# Mutations in a minibinder against 3-oxoacyl-ACP synthase

The target was a protein from *Putridiphycobacter roseus* annotated as 3-oxoacyl-ACP synthase, possibly a single domain of it. Its binding site combined helices, strands and loops, with nonpolar side chains lying among charged ones.

Target sequence: MRTIQLKKILNEHCIQFIEKKQMDLSLSIEDANSSLHSASNSTAGDKHDTSRAMMHLEIEKKSKQLNEVVQLKKLIPILIDNSQQKSFGVGTVVETNAGSFYMSFNAGKKEIEGQSFTFISLASPLAQAFKNNLNKKEFQFMQKTYTILKTF

Starting binder, 91 residues: MSFFDNLSPEKKFEILEEIFNELAEEMGLDEPSVSIEDDYLYALMIDPSGRLVTVFVDKTDNADEIYENFMEALPWEMFKKFEEIYKRYIQ

In silico complex, binder last:
Amino acid sequence: MRTIQLKKILNEHCIQFIEKKQMDLSLSIEDANSSLHSASNSTAGDKHDTSRAMMHLEIEKKSKQLNEVVQLKKLIPILIDNSQQKSFGVGTVVETNAGSFYMSFNAGKKEIEGQSFTFISLASPLAQAFKNNLNKKEFQFMQKTYTILKTF
Amino acid sequence: MSFFDNLSPEKKFEILEEIFNELAEEMGLDEPSVSIEDDYLYALMIDPSGRLVTVFVDKTDNADEIYENFMEALPWEMFKKFEEIYKRYIQ
Repeated sequence: MRTIQLKKILNEHCIQFIEKKQMDLSLSIEDANSSLHSASNSTAGDKHDTSRAMMHLEIEKKSKQLNEVVQLKKLIPILIDNSQQKSFGVGTVVETNAGSFYMSFNAGKKEIEGQSFTFISLASPLAQAFKNNLNKKEFQFMQKTYTILKTF
Repeated sequence: MSFFDNLSPEKKFEILEEIFNELAEEMGLDEPSVSIEDDYLYALMIDPSGRLVTVFVDKTDNADEIYENFMEALPWEMFKKFEEIYKRYIQ
């Protein structure tokens, strides 16, 4: 498989993952708002104030989560722009003896033509270990020995 | 095989959510955002330096694979604290 096609597949996984998270959170917030509106309409006494306060807290929590997902989504244009870059960074694939890694954000694993790809954050200790050891035949990280076979 | 590895995915994820909450509390961090889906758990946290940290756990992951997921995701200080907490849950 050509590098351009492979990175397109890797980026599509990131896009689908983030869009699903964004959609799921948005629907959850809409559902919570609908429940809050129904509770307000039926409130005739003081006993529902605690229930409404708890619903508001849940909406705030989910809204914070949604904002965090929107911030992650900002990586998508960068991944696309960096698809053919040669320097190590966001959008780099690192092939090792222990599997292949895509410098993006944590989005699980995907098997592509029998090869497993793990999506990891560039800021992670492992990604930084790759960056700092690109010029070595092998290195150890957290008691595992890594051999970097290639990057692209 | 550990007692943890014999648990259902749902019970494993409940324990992981407890671990995330305990980790944040012990480090004085904001409450983590933990999503439990049918096939995976996904957590978002703010680390001590203010950076967004994400952790993904597949429903089929065993205790060793979960340990590796956290090693691949957490800054060193958070990982060291996670390791202490995790040992108490999986013995």

Nothing here was measured; every structure and outcome was predicted. Each step mutated the incumbent, the best design up to that point, and was compared with it.

## Met71→Lys and Glu72→Asp

In the binder's second helix, Met71 packed against target Phe141 and Met142, while Glu72 touched target Leu126 and made a backbone hydrogen bond with target Ser124. Predicted binding under the two mutations was severely impaired, and they were discarded. No reliable pose emerged. Placing a charge against nonpolar residues may have been costly, although neither mutation was tested alone.

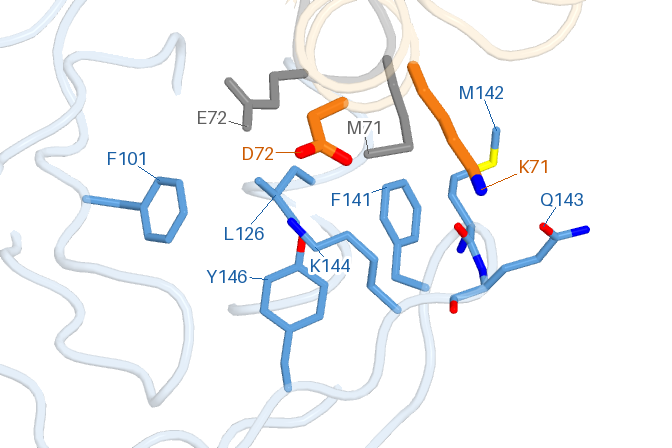
Met71→Lys and Glu72→Asp laid onto the earlier pose near target Leu126, Phe141 and Met142, with old side chains gray, new ones orange and target residues blue. Here and below, any dashes link polar atoms that lie close in one sampled model; the discussion ignores those that don't recur across predictions.

## Glu68→Ser

Binder Glu68, in the same helix, formed a salt bridge with target Lys144. The binder bearing serine was predicted to engage the target more tightly, and became the incumbent. Serine made no stable contact in this model, so the bridge appeared dispensable, but the gain was unexplained.

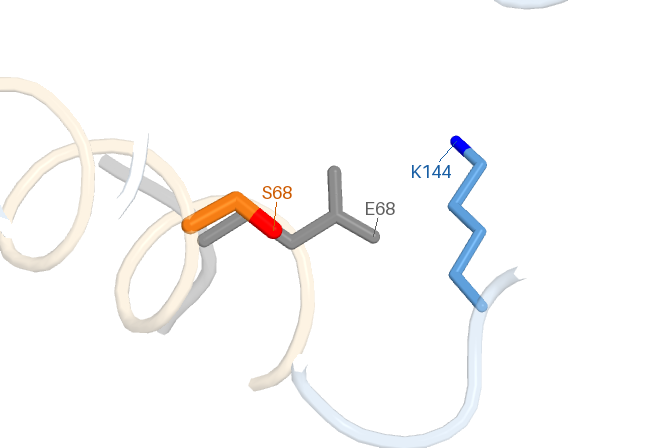
Glu68→Ser beside target Lys144.

## Tyr67→Val

Neighbouring Tyr67 only grazed target Met142. For the valine variant, computed binding strength shrank, and tyrosine stayed. Valine made no lasting contact, and binder Gly-rich rearrangement aside, the changes lay elsewhere: binder Glu72 lost its backbone bond to target Ser121, and contacts with target Asn106 shifted. Valine, poorly suited to helices, may have unsettled this segment.

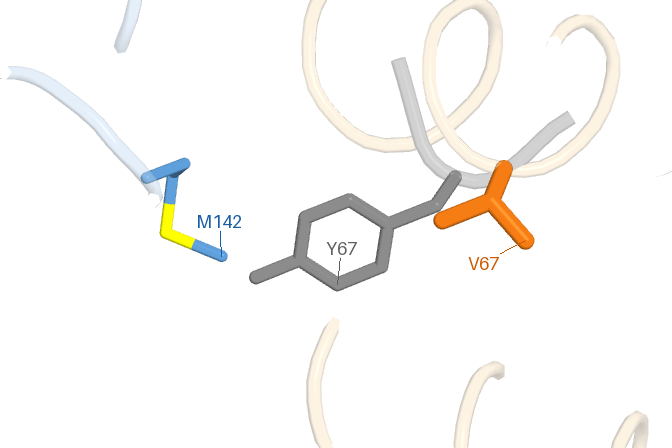
Tyr67→Val beside target Met142.

## Tyr42→Phe

Tyr42, on the binder's second strand, rested against target Phe17 and Lys21. Predicted binding under Tyr42→Phe was greatly improved, and the mutation was carried forward. The ring now met target Phe17 and Phe105, and binder Tyr40 also packed on target Phe17. Removing the hydroxyl probably spared a polar group an unfavorable burial.

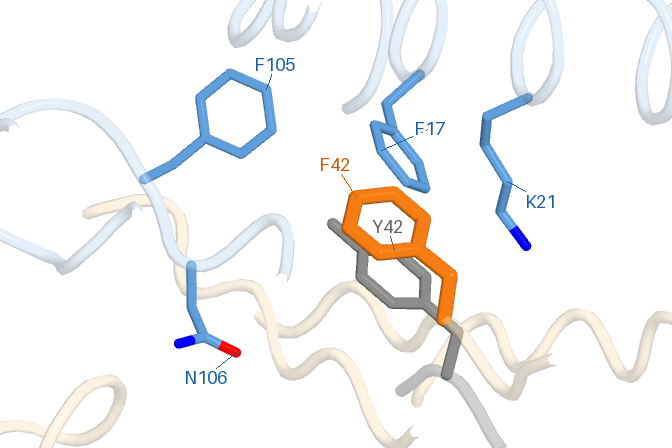
Tyr42→Phe with target Phe17, Lys21, Phe105 and Asn106.

## Trp76→Phe

Trp76, in the third helix, lay against target Pro125, Phe141 and Met142. The binder bearing phenylalanine was expected to hold about as tightly as the incumbent, which was retained. The smaller ring had no steady contact, but new hydrogen bonds from binder Ser33 and Thr54 may have compensated.

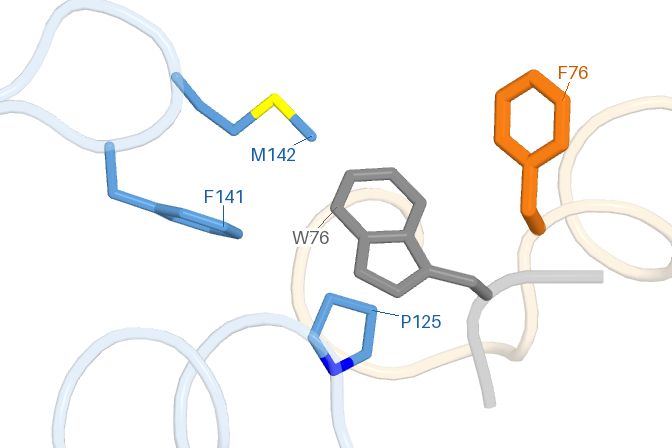
Trp76→Phe with target Pro125, Phe141 and Met142.

## Val55→Ser

Val55, on the third strand, made only glancing contact with target Asn106. For the serine variant, predicted binding strength fell sharply, and valine was kept. The model gave no dependable pose. Valine favors strands, and may have supported the sheet that presented its neighbours to the target.

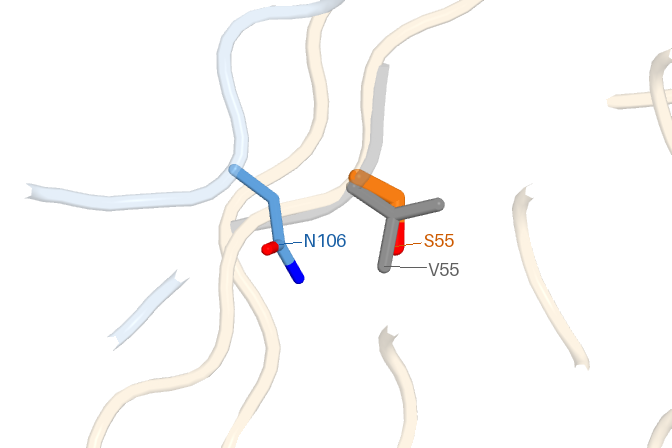
Val55→Ser beside target Asn106.

## Ser33→Asp and Glu72→Pro

Ser33, on the first strand, hydrogen-bonded to target Lys21 and touched target Gln65. Binder Glu72 packed on target Ile120 and Leu126, with backbone bonds to target Ser121 and Ser124. Modelled binding under this pair was heavily impaired, and it was dropped. The binder could not be placed confidently. Proline might have disrupted the backbone bonding, or aspartate been repelled by target Glu68.

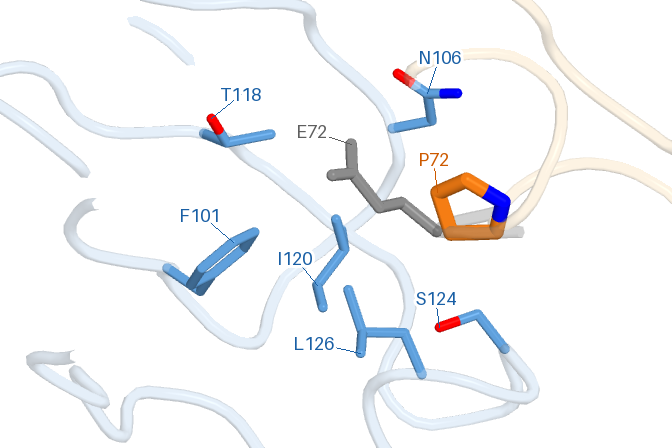
Glu72→Pro near target Ile120, Ser124 and Leu126.

## Asp30→Trp

The binder's loop residue Asp30 sat near the like charge of target Glu68. The binder bearing tryptophan was predicted to engage about as tightly as the incumbent, and did not replace it. The ring packed on target Lys64, yet exchanging a possible repulsion for this contact brought no clear benefit.

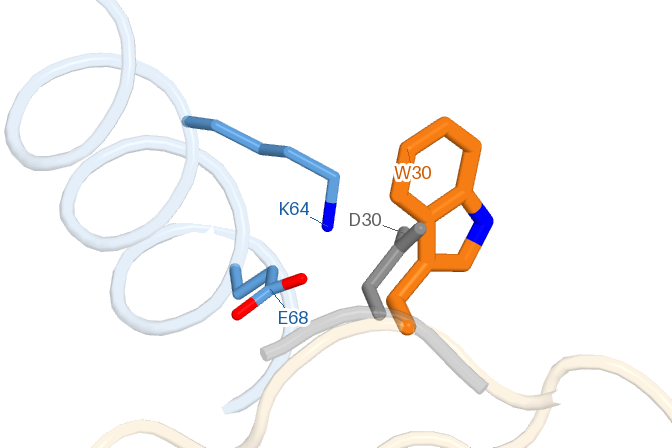
Asp30→Trp with target Lys64 and Glu68.

## Phe42→Leu

Binder Phe42 contacted target Phe17 and Phe105. For the leucine variant, computed binding strength persisted, and the incumbent stood. Leucine touched target Phe17 and Lys21, while binder Tyr40 lost its packing on target Phe17. A sizeable nonpolar side chain apparently sufficed, with or without a ring.

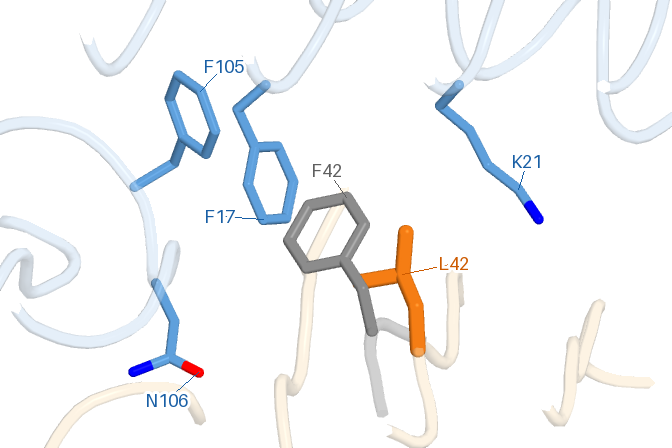
Phe42→Leu with target Phe17, Lys21, Phe105 and Asn106.

## Ala73→Pro

Ala73, in the second helix, nestled against target Asn106. Predicted binding under Ala73→Pro was badly impaired, so alanine remained. No convincing pose was found. Proline lacks the amide hydrogen used in helical bonding and may have distorted this closely fitted segment.

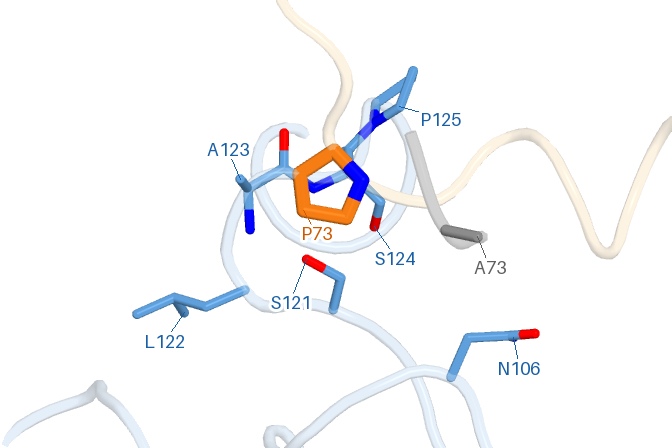
Ala73→Pro laid onto the earlier pose near target Asn106 and Ser121 to Pro125.

## Val34→Glu and Ala73→Gln

Binder Val34, on the first strand, brushed target Lys21, and binder Ala73 abutted target Asn106. The binder bearing both mutations was predicted to engage far less tightly than the incumbent, and was set aside. Its placement was uncertain. Glutamine may have been too bulky, or the charge at position 34 may have disturbed the sheet.

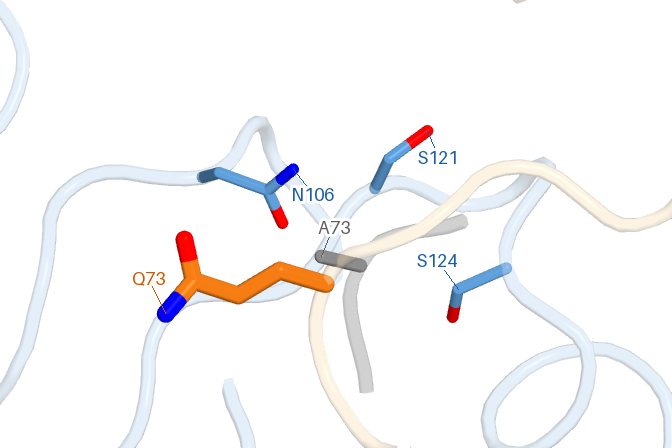
Ala73→Gln with target Asn106, Ser121 and Ser124.

## Phe56→Arg and Met71→Lys

Phe56, on the third strand, covered target Phe17 and Asn106 to Gly108, with a backbone bond to Asn106. Binder Met71 packed on target Pro125, Phe141 and Met142. For this variant, expected binding strength dropped steeply, and the incumbent stayed. The binder adopted another pose, in which neither new residue held a contact. Both mutations put charge on largely nonpolar patches, and either could have been responsible.

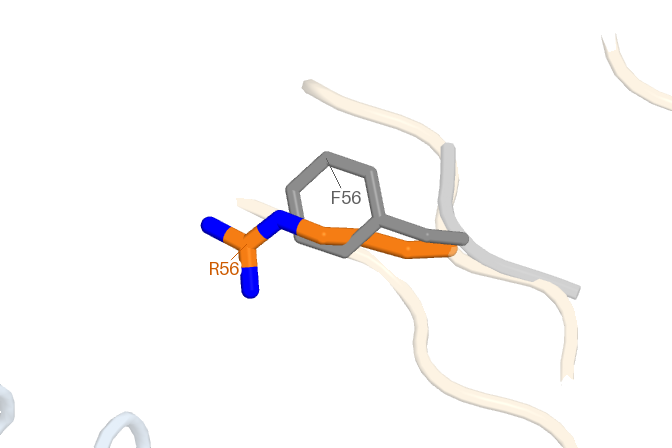
Phe56→Arg, with the old binder laid onto the new pose and no target residue near enough to draw.

## Phe42→Val and Leu52→Met

Binder Phe42 met target Phe17 and Phe105, while Leu52, on the third strand, lay against target Glu68, Gln71 and Leu72. Computed binding under the pair was greatly impaired, and neither was kept. Valine reached only target Phe17, methionine lost target Gln71, and binder Tyr40 left target Phe17. Thinner packing at either position was a plausible cause.

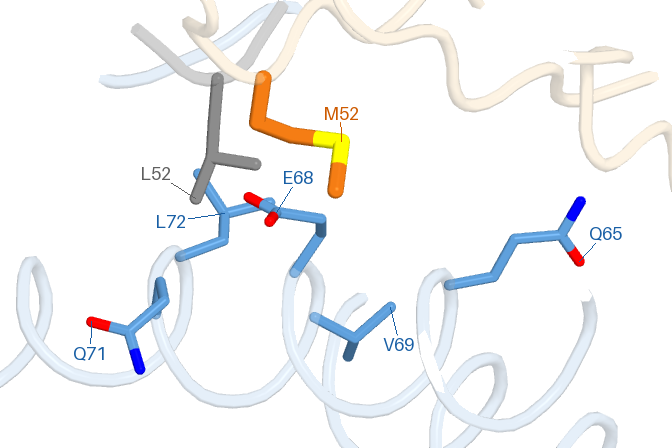
Leu52→Met near target Glu68, Gln71 and Leu72.

## Ser33→Pro

Binder Ser33 hydrogen-bonded to target Lys21 and packed on target Gln65. The binder bearing proline was predicted to hold much less tightly than the incumbent, and was rejected. Proline touched target Gln65 and Glu68, and binder Pro75 gained contact with target Ala123, but the hydrogen bond was gone. That loss, or strain in the strand, probably outweighed the added packing.

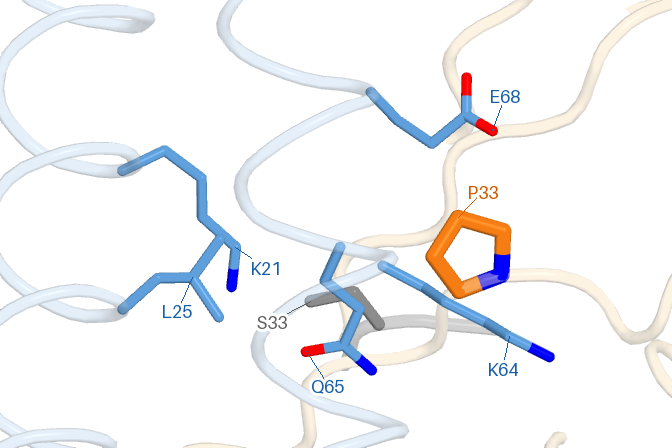
Ser33→Pro near target Lys21, Gln65 and Glu68.

## Pro32→Gly

The adjacent loop residue, Pro32, made a backbone hydrogen bond with target Gln65. For the glycine variant, modelled binding strength declined, and proline was retained. The bond disappeared, perhaps because the more flexible loop no longer held its backbone in position.

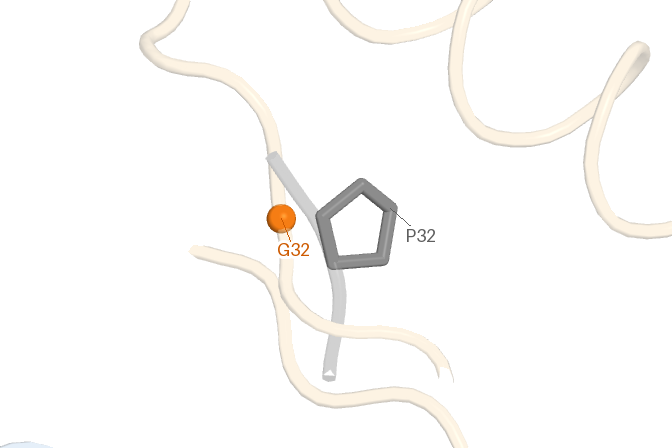
Pro32→Gly, with no target residue near enough to draw.

## Glu18→Ala

Glu18, in the binder's first helix, had no persistent contact with the target. Predicted binding under Glu18→Ala was impaired, and glutamate stayed. Alanine made no contact either, so the interface offered no explanation.

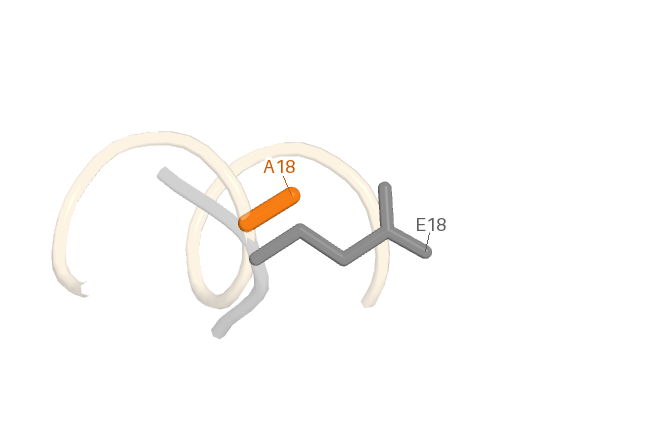
Glu18→Ala, with no target residue within drawing range.

## Asp30→Glu and Glu72→Gly

Binder Asp30 lay near target Glu68, while binder Glu72 packed on target Ile120 and Leu126 and had backbone bonds with target Ser121 and Ser124. The binder bearing both mutations was predicted to engage more tightly, and became the incumbent. Glu30 still faced the like charge. Gly72 gave up the packing but kept the bond to target Ser121 and added one to target Asn106. Binder Asn69 also bonded to target Asn106, and binder Ser33 to target Lys64. Removing a side chain may have let the helix settle more favorably, though the two mutations were never separated.

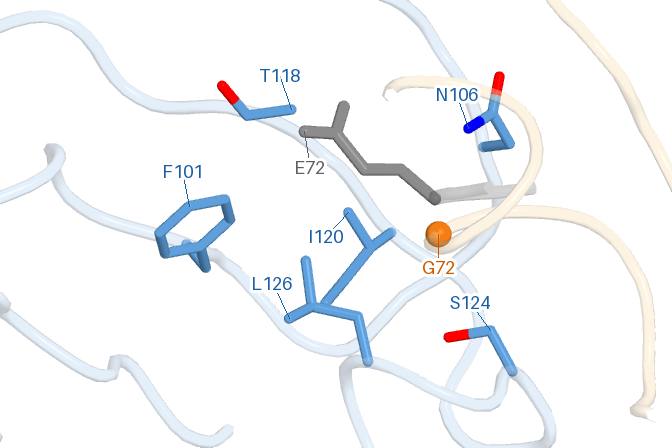
Glu72→Gly near target Asn106, Ile120, Ser124 and Leu126.

## The resulting design

The best design carried Asp30→Glu, Tyr42→Phe, Glu68→Ser and Glu72→Gly. It was predicted to bind far more strongly than the starting binder, through a confidently modelled interface in which binder Ser68 now hydrogen-bonded to target Lys144.

Final sequence: MSFFDNLSPEKKFEILEEIFNELAEEMGLEEPSVSIEDDYLFALMIDPSGRLVTVFVDKTDNADEIYSNFMGALPWEMFKKFEEIYKRYIQ

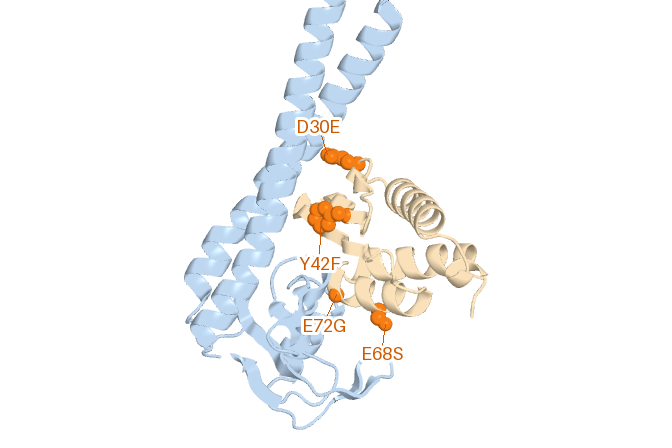
The final complex, with the target pale blue, the binder pale orange and side chains differing from the start as orange spheres.

## What the target appeared to want

The predictions favored a largely nonpolar sheet face over target Phe17, Phe105 and Leu72, with phenylalanine or leucine rather than tyrosine at binder position 42, and with Leu52 and Phe56 retained. Binder Met71, Trp76 and Phe79 covered a second patch around target Pro125, Phe141 and Met142, although phenylalanine was tolerated at 76. Between these patches, the best design used small residues, Gly72 and Ala73, and hydrogen bonds to target Asn106 and Ser121. At the polar margins, the models favored serine at binder positions 33 and 68, while position 30 accepted very different side chains.

The predictions argued against proline at binder positions 33 and 73, and against losing Pro32, Val55, Tyr67 or Glu18, however little some of them touched the target. Charge at 56 or 71 also looked best avoided, though that evidence came only from paired mutations.